# Nanobody design against a very-short-patch-repair endonuclease

The target is a very-short-patch-repair endonuclease from Micrococcaceae, possibly a single domain of it.

Target sequence: MVIHALRCLPELEALVMVQSAVSQALLSTEFLRSKLPGNRNGKVRETLLLVLPRADSLLEVLAHTHFTRAGLRVRMHVDVPGVGEVDCLVNECLIVELDGGTHLEGKQVKKDQYRNNAGMRGGLLTLRYYYVDVVHHPERMVAEVLTVLLNREVGRYAPARYAPGWVPPS

Starting nanobody, numbered sequentially rather than by an antibody scheme: QVKLEESGGGLVQAGGSLRLSCAASGRSFSRLTFGWFRQTPGKERELVAAISAGFGSTHYADSVKGRFTISRDNAKSTVYLQMNSLKPEDTAVYYCAALDLRRNSFYWGPGTQVTVSS

Here is the predicted structure of the unmutated complex.
Amino acid sequence: MVIHALRCLPELEALVMVQSAVSQALLSTEFLRSKLPGNRNGKVRETLLLVLPRADSLLEVLAHTHFTRAGLRVRMHVDVPGVGEVDCLVNECLIVELDGGTHLEGKQVKKDQYRNNAGMRGGLLTLRYYYVDVVHHPERMVAEVLTVLLNREVGRYAPARYAPGWVPPS
Amino acid sequence: QVKLEESGGGLVQAGGSLRLSCAASGRSFSRLTFGWFRQTPGKERELVAAISAGFGSTHYADSVKGRFTISRDNAKSTVYLQMNSLKPEDTAVYYCAALDLRRNSFYWGPGTQVTVSS
């Protein structure tokens, strides 16, 4: 079923199925790659490169995929000194947090509160996105992230302040 | 690495249209993200429009939404800014910018003047 999905379904649908199997430790990317040799499977092997074995949720895989396709440099599950582990670090200067839920013990958190909490954490700009943003409006999410990064390049924001001794990759 | 050259600027009457072009030379055009910025004397450059690699996701400043359209032609290695319903406040030097995030590189063109007369 998983090999068939890689060959026959649209890339994102295939990615969802494969990621689920890898996250459940039913299969490995190495095993799947061994079953897909040759030039005819080149596109399918590219889909396997989008699988994130450490991903905690489908939202992480989808957000990573959308940012990567947009030409953004994305690291997942980054330990930022003074902040802790963040979901995404985009271009080494922008924290992106992903939240799949809207229900906490019978309470609902307003989405405008989460979106209005874009700010600074540990000297880095931070944006937060929810399920609806990642799944239903990925182009809007990408455009907002891109806008922040471009405005940062022209000096619209304070320079990133990294913890002493932490040097982001060049 | 990447060289950018804008063209298509000039003088136009309010309500008119111009199309700016940004020709890129170098490799990896399809992997680059592009933006158009503008600058008036005494002010900082402001982002006008942007277009991503991949999706081609677009962003527009509020002041130009519905009037300006950014597009790219990967086969011609060119980015366009279609500017309609021009206003005197659109008068500025317009700069094309390219962002290569894989190399942490940011490239500017020399700019092209757009002047909108009332």
């Amino acid at each position: 079923m998983v090999i068939h999905a890689l060959r026959c379904l649209p890339e994102l649908e295939a990615l969802v199925m494969v990621q689920s199997a890898v996250s459940q430790a039913l299969l490995s990317t190495e095993f799947l790659r061994s079953k897909l040799p040759g030039n005819r499977n080149g596109k399918v092997r590219e889909t396997l490169l989008l699988v994130l074995p450490r991903a905690d949720s489908l939202l992480e895989v989808l957000a990573h995929t959308h940012f990567t396709r947009a030409g953004l440099r994305v690291r997942m599950h980054v330990d930022v000194p003074g902040v802790g582990e963040v979901d995404c670090l985009v271009n080494e200067c922008l924290i992106v947090e992903l939240d799949g839920g809207t229900h906490l013990e019978g309470k609902q958190v307003k989405k405008d509160q989460y979106r209005n909490n874009a700010g600074m954490r540990g000297g880095l700009l931070t944006l937060r996105y929810y399920y609806v943003d990642v799944v239903h409006h990925p182009e809007r999410m990408v455009a907002e992230v891109l806008t922040v990064l471009l405005n940062r390049e022209v000096g619209r924001y304070a320079p990133a302040r990294y913890a002493p001794g932490w040097v982001p990759p060049s | 690495q990447v060289k950018l050259e804008e063209s298509g600027g000039g003088l136009v009457q309010a309500g008119g249209s111009l199309r700016l072009s940004c020709a890129a030379s170098g490799r990896s055009f399809s992997r680059l993200t592009f933006g158009w910025f503008r600058q008036t004397p005494g002010k900082e450059r402001e982002l006008v429009a942007a277009i991503s690699a991949g999706f081609g996701s677009t962003h527009y400043a509020d002041s130009v939404k519905g009037r300006f359209t950014i597009s790219r032609d990967n086969a011609k290695s060119t980015v366009y800014l279609q500017m309609n319903s021009l206003k005197p406040e659109d008068t500025a030097v317009y700069y094309c910018a390219a962002l290569d995030l894989r190399r942490n590189s940011f490239y500017w063109g020399p700019g092209t003047q757009v002047t909108v007369s009332s």

Every structure and effect here is a computational prediction, with no experiment to confirm it.

## CDR1, CDR3 and the target's loops

Step 1, F34→Y + R102→Y, is predicted to be advantageous. The starting nanobody has no reliable placement on the target, but now CDR3's Y102 lies against target R73 and forms backbone hydrogen bonds involving R73 and G71. Y34, in CDR1, makes no consistent contact. An aromatic ring plausibly suits an arginine neighbor better than another positive charge does, though neither change is tested alone. Both enter the working design.

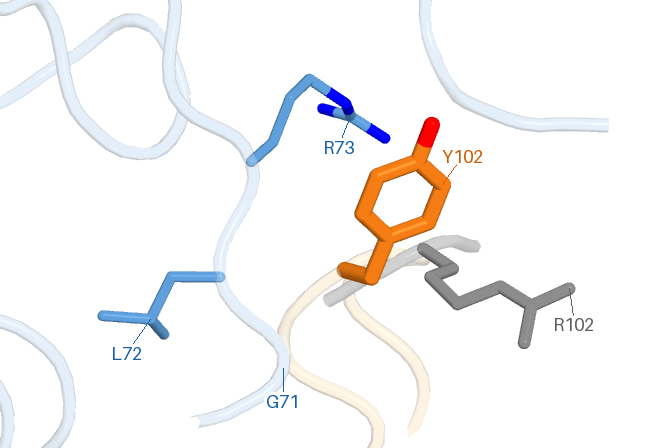
R102→Y beside target G71, L72 and R73, with the old side chain gray, the new one orange and target residues blue. Dashes in these pictures mark polar contacts in a single prediction; a bond that most other predictions lack is treated as absent in the text.

The calculation disfavors step 2, Y102→L. The complex can no longer be modelled with confidence, so the links to target G71 and R73 drop out of view. Leucine has the same backbone groups as tyrosine, which suggests that the ring helps seat this loop. Y102 stays.

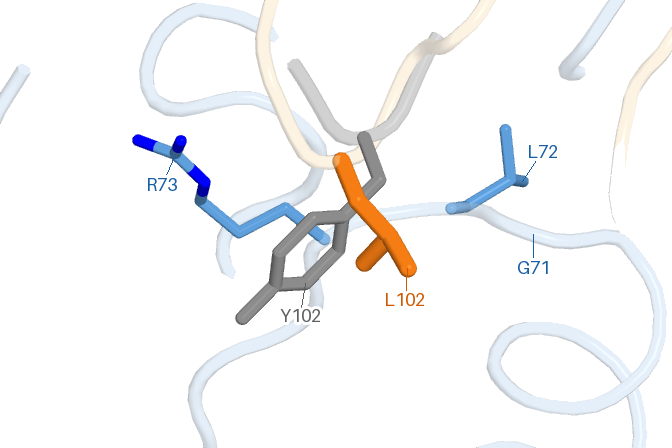
Y102→L near target G71, L72 and R73.

Step 3, R103→Y + F106→L in CDR3, is predicted to be damaging. Beforehand, R103 only grazes target R73 and P169, while F106 rests against E153. Afterward there is no dependable binding arrangement. Losing the F106 ring or the R103 charge could be responsible, and neither change is kept.

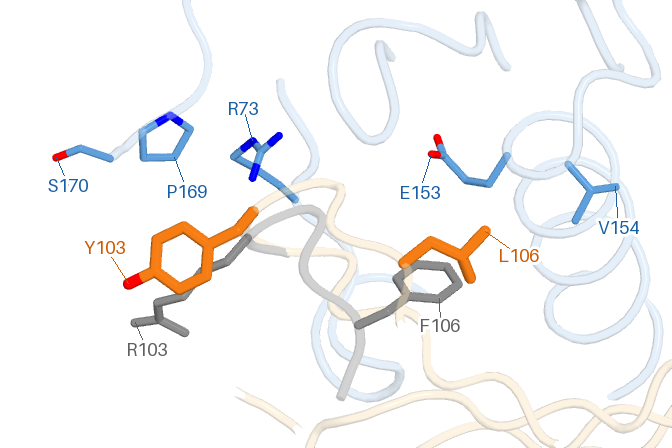
R103→Y + F106→L with target R73, E153, V154, P169 and S170.

## The CDRs along the target's helices and neighboring loops

In step 4, T58→S in CDR2 is predicted to be tolerated, with no real gain. Either side chain just brushes target A143, so the threonine methyl seems to matter little. A new contact between framework F37 and target V154 brings no evident benefit, and the working design keeps T58.

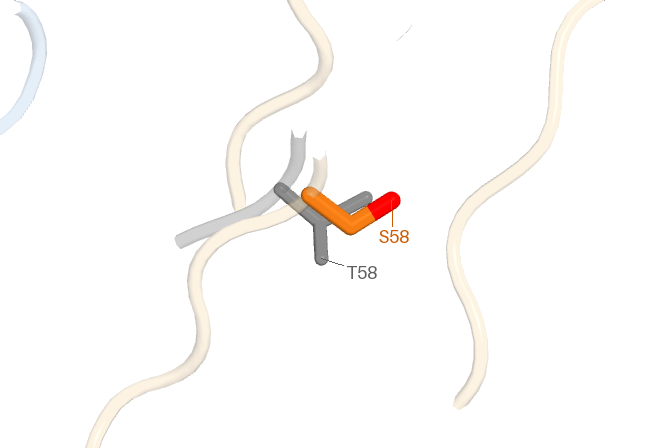
T58→S, with no target residue close enough to draw.

Step 5, T33→P in CDR1, is strongly favored by the calculation. Threonine only skims target A70 and L146, whereas proline sits against G71 and L146. The framework also engages, with F37 meeting target L150 and V154, and L47 meeting T147. Meanwhile, hydrogen bonds disappear between binder H59 and target T147, binder L101 and target N91, and binder Y102 and target G71.

Proline's compact, nonpolar ring suits a leucine neighbor, and its restricted backbone may help settle the nanobody against the hydrophobic helix face. That fit appears to outweigh the lost hydrogen bonds. P33 is carried forward.

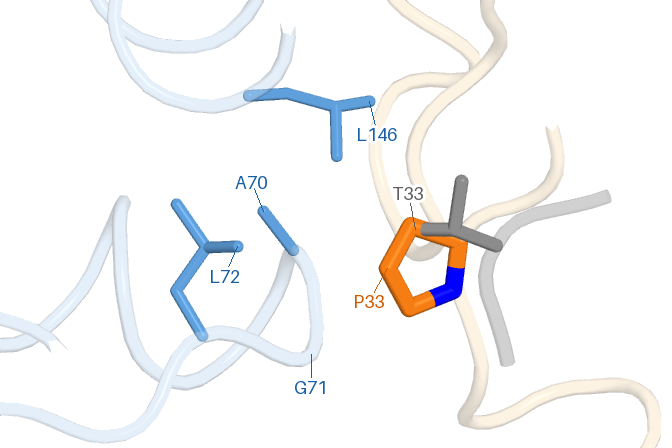
T33→P beside target A70, G71, L72 and L146.

For step 6, N104→G in CDR3, the prediction is neutral. Asparagine touches target W166 and P169, while glycine holds no lasting contact, and binder S57 also loses touch with target V142. These interactions appear dispensable here, but nothing is gained, so N104 remains.

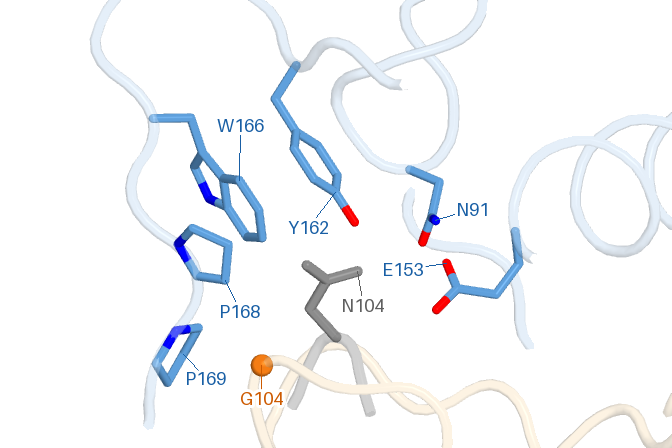
N104→G with target N91, E153, Y162, W166, P168 and P169.

Step 7, P33→F + A50→Y, is predicted to be severely damaging. Both P33 and CDR2's A50 lie against target L146, with P33 also reaching G71. With aromatic rings in their place, no trustworthy complex emerges. Crowding around L146 is a reasonable inference, although losing proline's rigidity could contribute and the changes cannot be judged separately. Both are discarded.

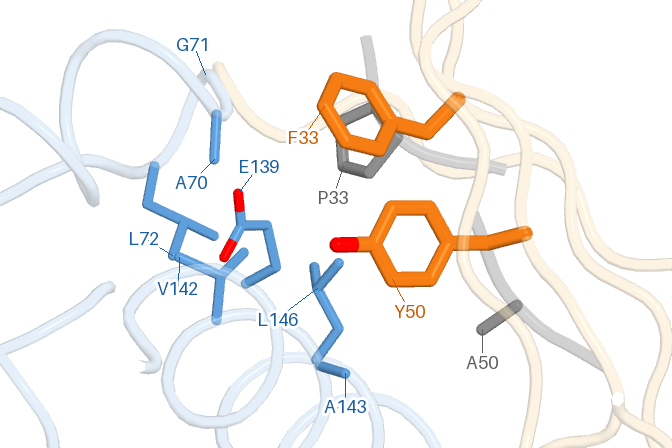
P33→F + A50→Y among target A70, G71, L72, E139, V142, A143 and L146.

The calculation strongly disfavors step 8, S52→R in CDR2. Serine fits against target A70, whereas the arginine variant has no credible placement. A long, charged side chain probably finds neither room nor a suitable partner beside target A70, V142 and L146. S52 is retained.

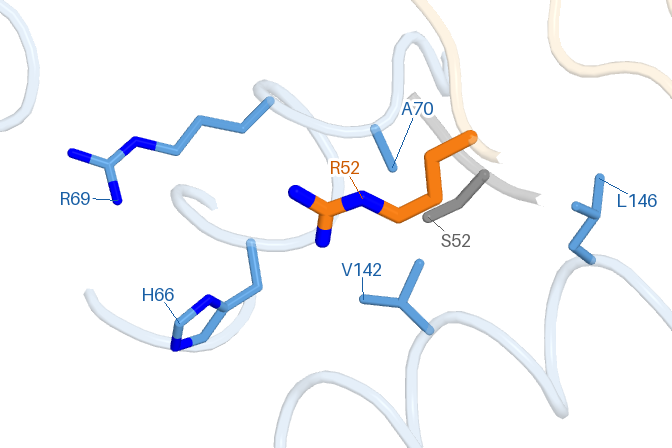
S52→R near target H66, R69, A70, V142 and L146.

Step 9, S52→L, is also predicted to be very damaging. Leucine keeps the contact with target A70 and reaches L146, while binder H59 picks up target L146 and L150. However, binder P33 loses L146, and F37 loses L150 and V154. Leucine seems to wedge in and displace the packing seen with P33. Since a charged and a nonpolar replacement both fare badly, size is the likely problem, and the change is dropped.

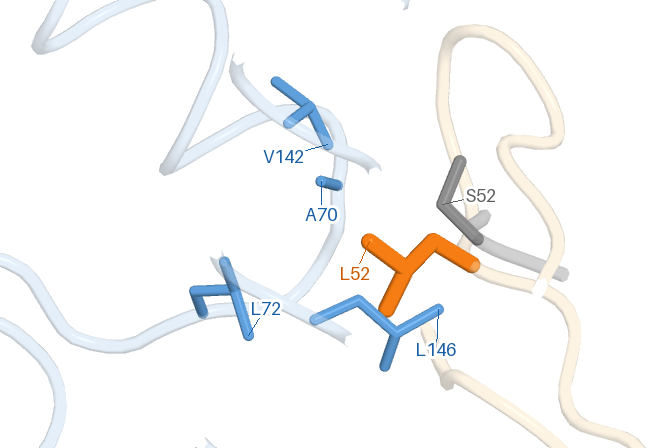
S52→L beside target A70, L72, V142 and L146.

## CDR3 beside target G71 and N91

Step 10, L101→S, is favored by the calculation. Leucine leans on target L72 and N91. Serine still touches L72, adds R73, and hydrogen-bonds to N91 and the backbone of G71. Nearby, binder L99 gains contact with target L149. A small hydroxyl-bearing side chain seems better matched to these polar groups and may let CDR3 sit closer. S101 joins the working design.

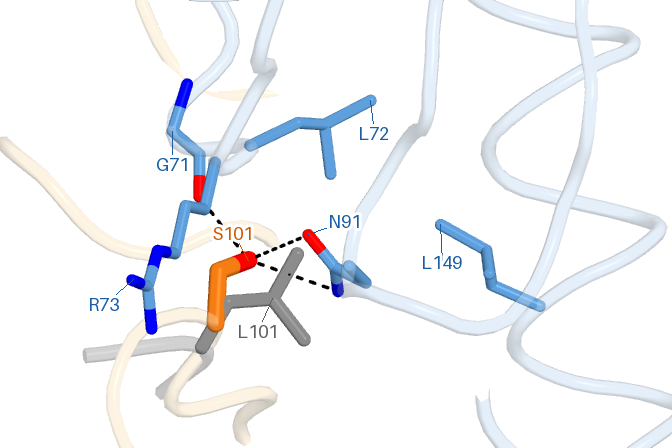
L101→S with target G71, L72, R73, N91 and L149.

## CDR2 and CDR1 around target A70 and E139

Step 11, S52→A + S57→A, is predicted to be tolerated. A52 preserves the contact with target A70. A57 stays against target E139 and V142, but gives up serine's hydrogen bond to the E139 backbone and its contact with A143. Neither hydroxyl looks essential, yet without an improvement the working design is unchanged.

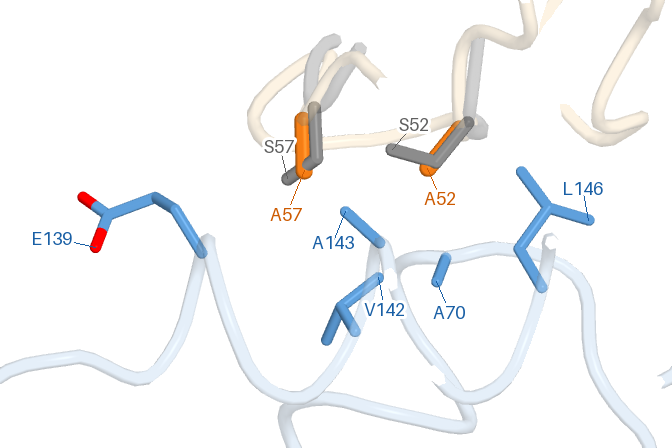
S52→A + S57→A with target A70, E139, V142, A143 and L146.

Taken alone in step 12, S52→A makes little difference to the calculation. Alanine meets target A70 just as serine does, supporting the idea that this position needs smallness more than polarity. Binder F55 loses contact with target H66, P138 and V142 at no apparent cost. The change is not adopted.

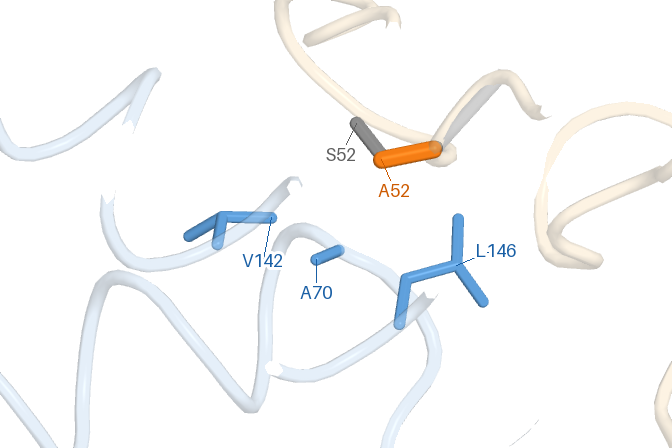
S52→A near target A70, V142 and L146.

Step 13, S57→Y, is predicted to be tolerated and is not carried forward. Tyrosine lies against target E139 and V142, without serine's contact with A143 or its hydrogen bond to E139. Binder F55 parts from target H66, P138 and E139. Position 57 appears to have room for a ring, unlike the seemingly tight space at 52.

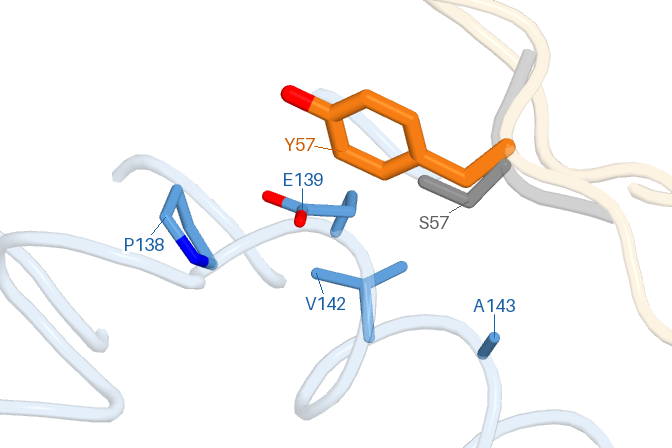
S57→Y beside target P138, E139, V142 and A143.

R31→G in CDR1, step 14, has an essentially neutral predicted effect. Both residues make only glancing contact with target G71, so arginine's length and charge seem to contribute little. R31 stays.

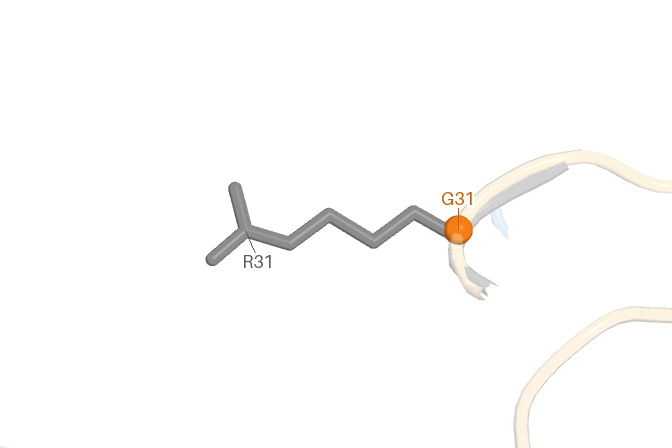
R31→G, with no target residue near enough to show.

Step 15, Y34→H + A53→S, is neither favored nor disfavored by the calculation. Position 34 remains at the fringe of target L150. In CDR2, S53 keeps alanine's contact and backbone hydrogen bond with target A70 and adds a hydrogen bond to that residue's backbone. Binder F55 loses target H66, P138 and V142. The gain and losses may offset each other, or may all be minor. The pair is left out.

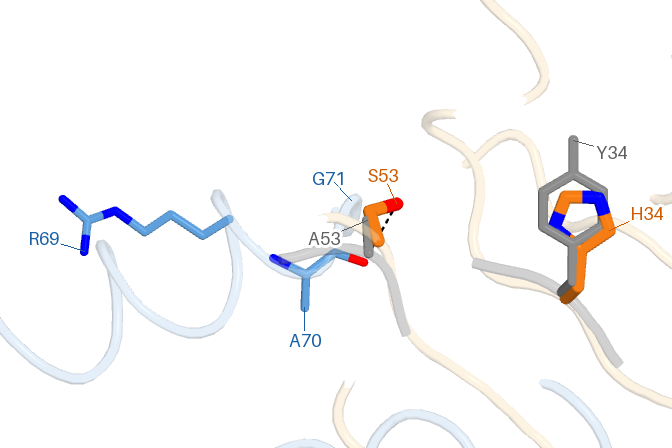
Y34→H + A53→S, with target R69, A70 and G71 drawn.

In step 16, S57→Y + H59→N is predicted to be tolerated. Y57 again touches target E139 and V142 without serine's hydrogen bond, and binder F55 again loses target H66, P138 and E139. Where CDR2's H59 rests against target T147, asparagine hydrogen-bonds to it and reaches A143. The amide suits a threonine neighbor but brings no net advantage, so neither change is kept.

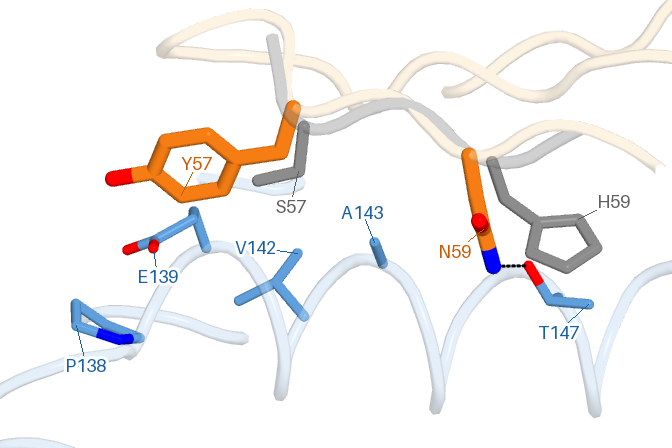
S57→Y + H59→N with target P138, E139, V142, A143 and T147.

## The assembled interface

The best design is the one from step 10, carrying T33→P + F34→Y + L101→S + R102→Y. The calculation favors it strongly over the start and models its interface with confidence.

Final sequence: QVKLEESGGGLVQAGGSLRLSCAASGRSFSRLPYGWFRQTPGKERELVAAISAGFGSTHYADSVKGRFTISRDNAKSTVYLQMNSLKPEDTAVYYCAALDSYRNSFYWGPGTQVTVSS

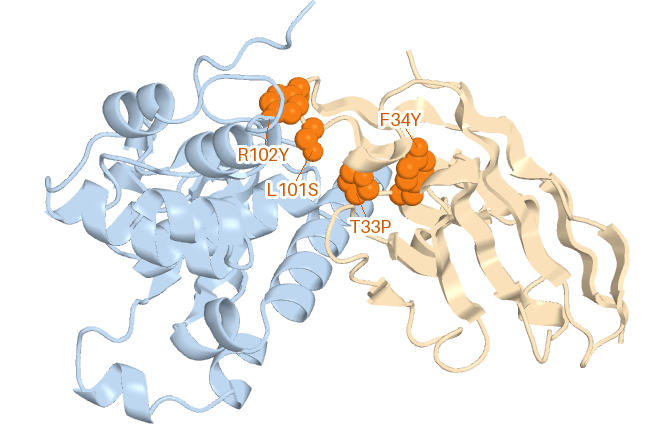
The whole final complex, with the target pale blue, the nanobody pale orange and side chains that differ from the start as orange spheres.

The predictions favor a binder that covers the target's helical surface from L146 to V154. Compact P33 and A50 meet target L146, and L99 and F106 reach L149, L150 and E153. Framework F37, R45, L47 and W108 extend the coverage across target T147, L150, N151 and V154. Proline at 33 gives the largest predicted gain, while the other residues here are mostly untested individually.

Beside target R69 and A70, the predictions favor a close approach by CDR2, with serine or alanine at 52 and backbone hydrogen bonds from positions 53 and 54. At the target's G71–R73 loop and N91, they favor a small polar residue, serine, at 101. Tyrosine is preferred to leucine at 102, although Y102 has no steady contact in the final model.

Binder positions 31, 57, 58 and 104 look permissive for the replacements tried. The predictions argue against bulk at 52, paired aromatic residues at 33 and 50, and R103→Y + F106→L. An extra contact or hydrogen bond is no guarantee of improvement, especially when it disturbs the fit around target L146 and L150.